Researcher: The target is an allene oxide cyclase barrel-like domain-containing protein from Propionibacteriales, possibly one domain of it: MTAVLGSAAAVCAFSIPAASANSPAQHFVQDATGDVLDCGSVVYSITSGSIKLVLHEGTSASGNTNVTGTVTTQAVVAKDEAGNVYSVRGTEWFGATENAQQGTFQATFTAELQVVAKGSGRVDNVKVMEHITIVNDNVNEFDFGTCVAP

The starting binder is a nanobody: QVQLQESGGGLVQAGGSLRLSCAASGQTDFIVIMGWFRQAPGKEREFVALIFLAFGRTYYADSVQGRFTISRDNAETTVYLQMNSLKPEDTAVYYCAAKALFRISSSGLFAYWGQGTQVTVSS

Co-folded model of the target and the binder:
């Protein structure tokens, strides 16, 4: 039975305040204006609205360290390059797991957003999954899914 | 928007040390991974090191394991790369990169990149 968590000193995410409130769950709201969803063939530039982050950190029954986070939209409006206006609703979540005994780390980032055209009401979906695995020294990553289709 | 600015590059003799810094500014609250990459002339950009900011886990390319250390400053949005036992093969432009939640890049996991800092290791 391994009682030792990974040897690296735990350093909290600097962009997310370390448990300065001494709370396991952390909540943040950020103005999303100026943010970009770059889907290659279409780029959405956010013109108003906010995003909320809820961050959790814990240890599983097997002793693995787990971090999860969710980001949700609040009244997010975007434009494409042609000036069309969209409402953006949805969630991105991530889960990361570290197993110090196995020397493995993995994280998955999943975005599920609805991009709704003003006027027509047409709904396009952004469904993207990005995954990274680190086993000892090897980093492997892949992504897949549909950003807003052309 | 997030801006990344590298510093600390320079000329150093083989066996020497340098410390690179990457300062993040702007809307940095949702950055969850930062890393270092490098590109030598005529070669593809390659991975060097990364850190998952939530709990400080670090990972390294085989070529730098044991010689380089990535770290962060909790009080500032800055990540460092301490490079020891430098070799001429470490000569490259070093780039800082970041993954932020709710930002999607058509070119891969990392949406934000710095302009790079030159490291030159003389024999």

Where do they meet?

Modeller: Mostly along the target's strands, where hydrophobic residues such as V67, V71, F94 and F109 mix with acidic ones such as D35, E92 and E130. Numbering is sequential along each chain, with no antibody scheme. Every structure and binding effect here is computed, not measured.

Researcher: What does the first trial, F55->I in the binder's CDR2, do?

Modeller: Predicted binding is essentially unchanged, so the start remains the running best. Phenylalanine rests against target T65 and V67, whereas isoleucine meets target F105. One hydrophobic contact may simply substitute for another.

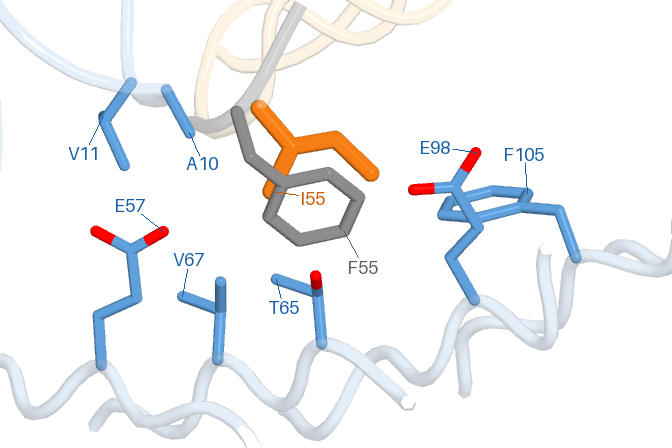
Binder F55->I beside target T65, V67 and F105, with the old side chain gray, the new one orange and target residues blue. Here and below, any dashes link polar atoms that lie close in one sampled model; the description keeps to bonds found in a majority of the models.

Researcher: And its neighbour, A54->F?

Modeller: This is predicted to strengthen binding and becomes the running best. Alanine only grazes target C12 and A13, while phenylalanine reaches target I16, L55, V67 and F94. The ring probably covers a hydrophobic patch that a methyl group cannot. Binder D29 also gains a backbone hydrogen bond to target Q30, and binder F30 now meets target F28.

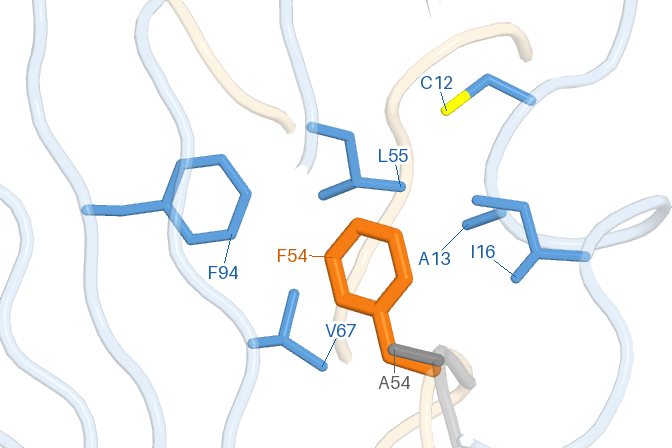
Binder A54->F with target I16, L55, V67 and F94.

Researcher: With F54 in place, what about F55->K plus G108->Y in CDR3?

Modeller: The pair is predicted to bind worse and is dropped. Lysine forms a salt bridge with target E57 but gives up the ring's broad contact, including target V67, A96 and F105. Tyrosine, like the glycine before it, hardly reaches the target. Neither mutation can be blamed alone.

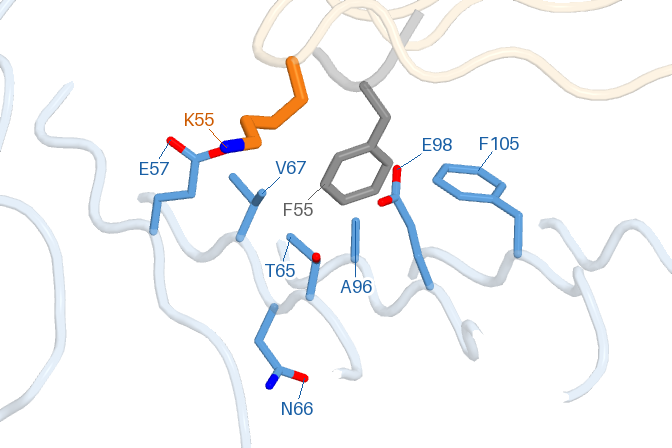
Binder F55->K with target E57, V67, A96 and F105.

Researcher: How do Y59->R in CDR2 and K99->R and S105->K in CDR3 fare together?

Modeller: They give a poorer predicted binder, so the running best stands. R59 keeps tyrosine's contact with target F105 and hydrogen-bonds to the backbone of target G103, but loses target I134. R99 retains the salt bridges to target E92 and E130, and position 105 still only skims target D38. The pose shifts, and binder F54 loses target V67, so lost hydrophobic contact may contribute.

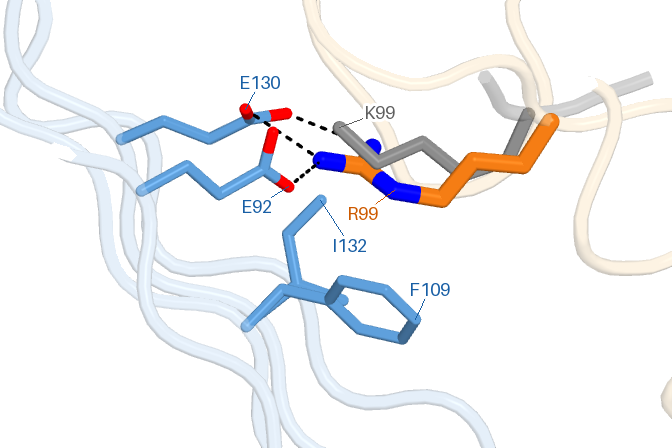
Binder K99->R with target E92, F109 and E130.

Researcher: What happens with L109->S in CDR3?

Modeller: It is predicted to destabilize the complex, and leucine stays. Leucine lies against target F109, E130, I132 and E141. Serine keeps the I132 contact and makes a backbone hydrogen bond to E141, which apparently cannot compensate for burying less nonpolar surface.

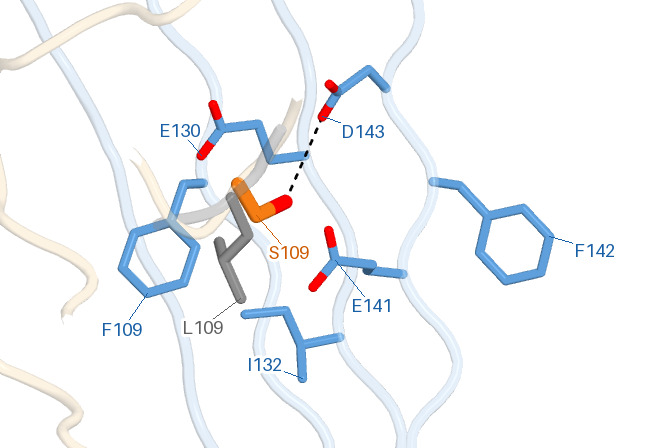
Binder L109->S with target F109, E130, I132 and E141.

Researcher: And S106->P with L109->E, in the same loop?

Modeller: That design is predicted to bind far worse and is discarded. Serine hydrogen-bonds with target D38, including backbone to backbone. Proline, which has no amide hydrogen, merely rests against target D38 and G40. Glutamate trades leucine's contacts for target F144, and the pose moves. Lost backbone pairing and added negative charge near an acidic surface are both plausible causes.

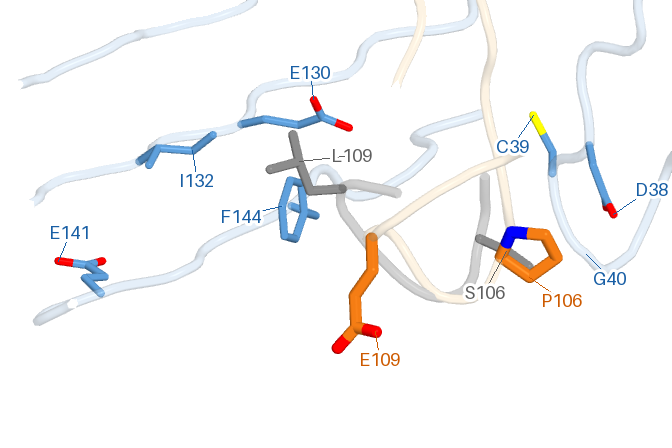
Binder S106->P and L109->E with target D38, G40, I132 and F144.

Researcher: What about A111->D, further along CDR3?

Modeller: It is predicted to weaken binding, so alanine remains. Alanine has no consistent partner, while aspartate sits near the negative charge of target E130. Repulsion may explain the accompanying shift in pose, in which binder D29 and F30 lose their contacts with target Q30 and F28.

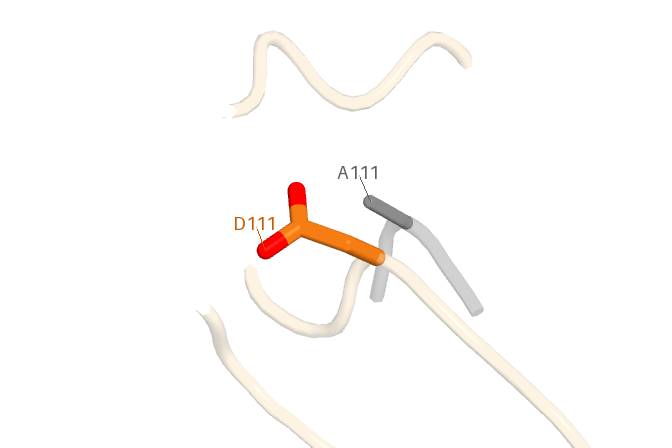
Binder A111->D, with no target residue close enough to draw.

Researcher: Back in CDR2, what does F55->G do?

Modeller: It leaves predicted binding about level, and the running best keeps F55. The ring touches a stretch including target T65, V67, A96 and F105, whereas glycine makes no lasting contact. The contacts don't explain this tolerance, but it suggests that a side chain can touch a lot of surface and contribute little.

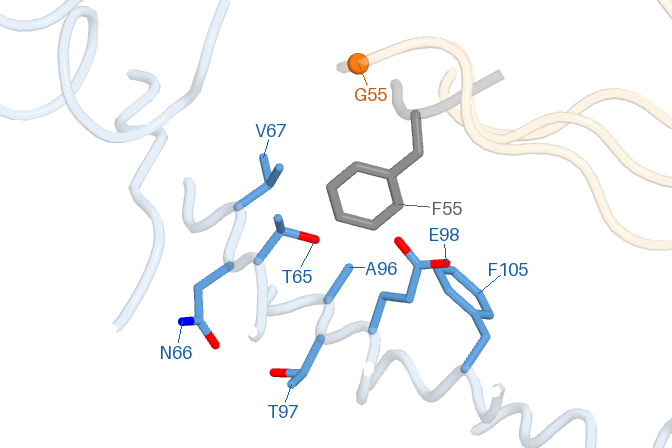
Binder F55->G with target T65, V67, A96 and F105.

Researcher: What if CDR3 takes K99->N, F102->P and R103->E?

Modeller: The result is a far poorer predicted binder and is not kept. Beforehand, K99 pairs with target E92 and E130, R103 pairs with target D35, and F102 nestles among target I51, V71, T73 and L113. The variant cannot be placed reliably, so its contacts are unknown. Removing a positive charge, reversing another and losing the ring could each hurt.

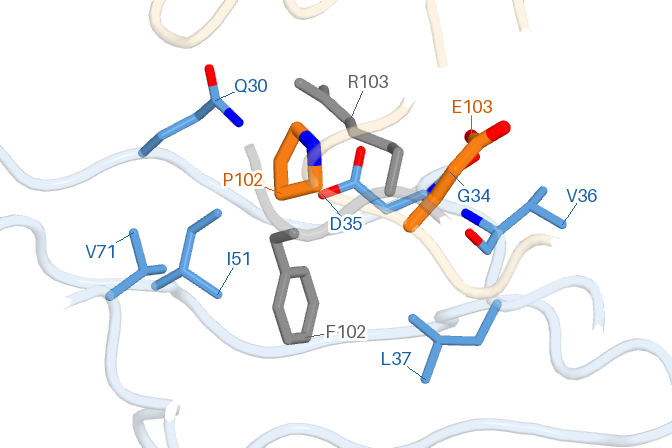
Binder F102->P and R103->E, laid onto the earlier design's pose, with target D35, I51 and V71.

Researcher: How about F55->I and R57->D in CDR2, with L101->V in CDR3?

Modeller: Together they are predicted to stabilize the complex greatly, and all three enter the running best. In a shifted pose, I55 has a narrower footprint than the ring, on target L55 and V67. V101 keeps target V71 and meets E92, giving up leucine's contacts with target L53, F94 and F109. D57 loses arginine's salt bridge to target E98 and lies against target E57 and V67, close to both glutamates. Binder F30 gains target A32 and D35.

With like charges brought together, these contacts don't readily explain the gain. The new pose may matter, but no single mutation earns the credit.

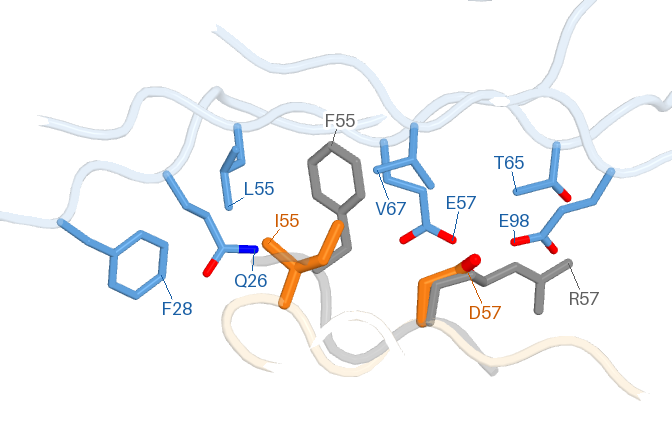
Binder F55->I and R57->D, with the old binder laid onto the new pose, beside target L55, E57, V67 and E98.

Researcher: From there, what do S107->N and G108->R in CDR3 do?

Modeller: They make no appreciable difference to predicted binding and are left out. Before and after, both positions only brush the target around E141. Arginine forms no salt bridge, so proximity to acidic residues seems insufficient.

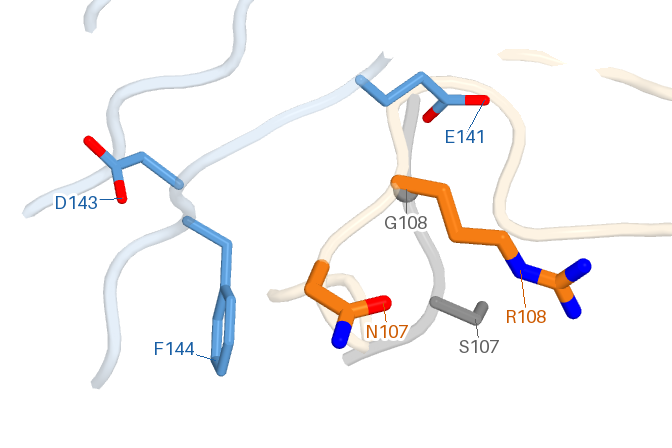
Binder S107->N and G108->R with target E141, D143 and F144.

Researcher: And V101->K?

Modeller: This mutation is predicted to weaken binding sharply, so valine stays. Valine sits against target V71 and E92. Lysine instead hydrogen-bonds to target Q30 and touches target I51, without pairing with E92, while binder F30 loses I51. The position probably suits a nonpolar side chain better than a long, charged one.

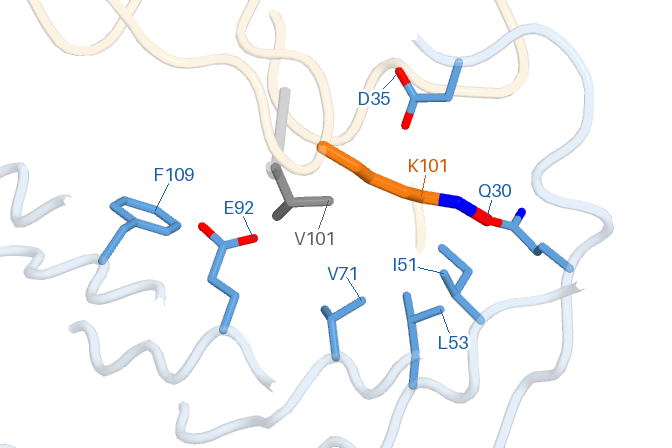
Binder V101->K with target Q30, I51, V71 and E92.

Researcher: What does K99->R do by itself?

Modeller: It is predicted to bind far worse, and lysine is retained. Both side chains form salt bridges with target E92 and E130 and touch target F109, so their contacts don't explain the difference. Arginine's broader head may fit poorly, and binder F110 does lose target I132. The earlier trial containing R99 points the same way.

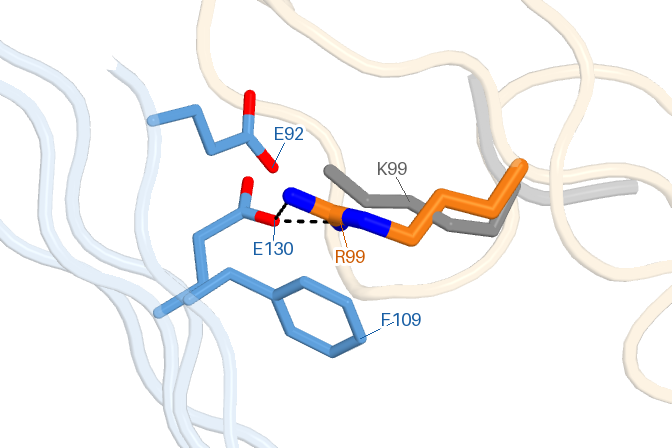
Binder K99->R with target E92, F109 and E130.

Researcher: What about D57->K in CDR2?

Modeller: It is predicted to destabilize the complex, so aspartate remains. Lysine still touches target E57 and V67, and replaces the like-charge pairing with a salt bridge to E57. However, binder Y59 loses its hydrogen bonds to the backbone of target G103 and T104. That indirect loss may outweigh the charge match.

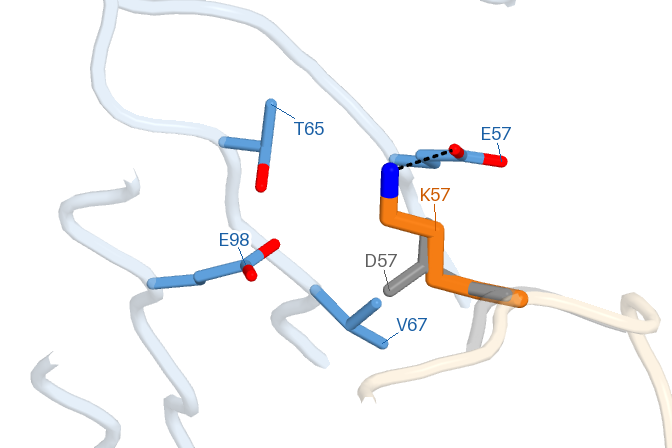
Binder D57->K with target E57, V67 and E98.

Researcher: And D29->N in CDR1 with R103->K in CDR3?

Modeller: The pair makes a better predicted binder and is carried forward. Aspartate hardly engages the target, while asparagine lies against target Q30, with backbone hydrogen bonds involving Q30 and D31. Removing a negative charge near target D31 may help. Arginine makes only glancing contact in this pose, whereas lysine forms a salt bridge with target D35 and hydrogen-bonds to the backbone of target V36. Either mutation, or both, could be responsible.

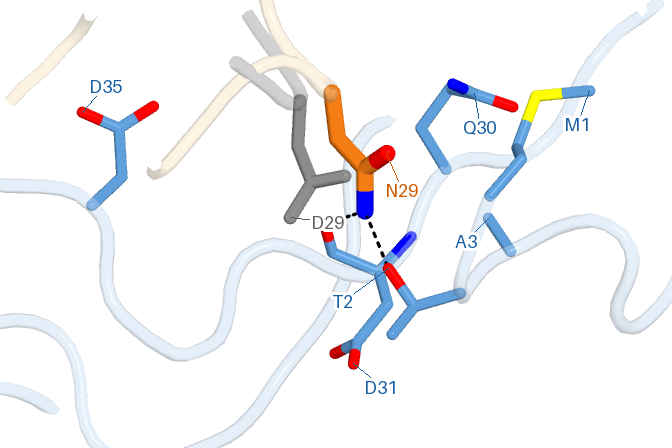
Binder D29->N with target Q30, D31 and D35.

Researcher: Which design is best overall?

Modeller: That one, which is predicted to bind far better than the start and has a confidently modelled interface. It carries D29->N, A54->F, F55->I, R57->D, L101->V and R103->K: QVQLQESGGGLVQAGGSLRLSCAASGQTNFIVIMGWFRQAPGKEREFVALIFLFIGDTYYADSVQGRFTISRDNAETTVYLQMNSLKPEDTAVYYCAAKAVFKISSSGLFAYWGQGTQVTVSS

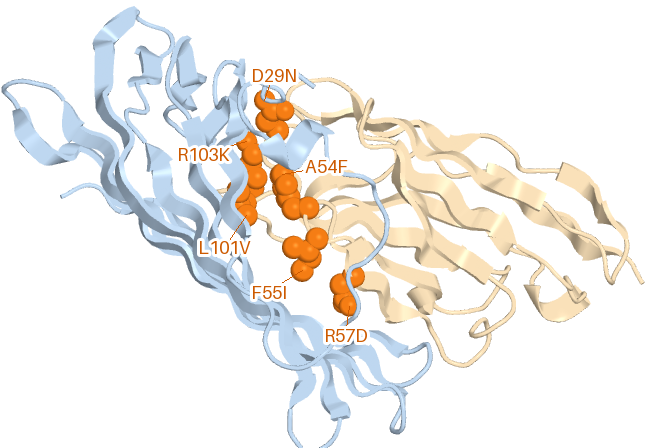
The final complex, with the target pale blue, the binder pale orange and side chains that differ from the start as orange spheres.

Researcher: So what does this target want from a binder?

Modeller: The predictions favor hydrophobic cover for its strands, with precisely placed positive charges. On the binder, that means an aromatic ring at 54, leucine at 109, a nonpolar residue such as valine at 101, and specifically lysine at 99, facing target E92 and E130. Binder F102 occupies a hydrophobic patch and Y59 bonds to the target backbone, though neither is tested alone. Binder N29 and K103 are favored as a pair, and aspartate beats lysine at 57. Position 55 tolerates isoleucine or glycine, and 107 and 108 show some latitude.

The predictions disfavor polar replacements at binder 109, lysine at 101, arginine at 99 and aspartate at 111. Although the site is acidic, adding positive charge is no shortcut, especially when it disturbs existing packing or hydrogen bonds.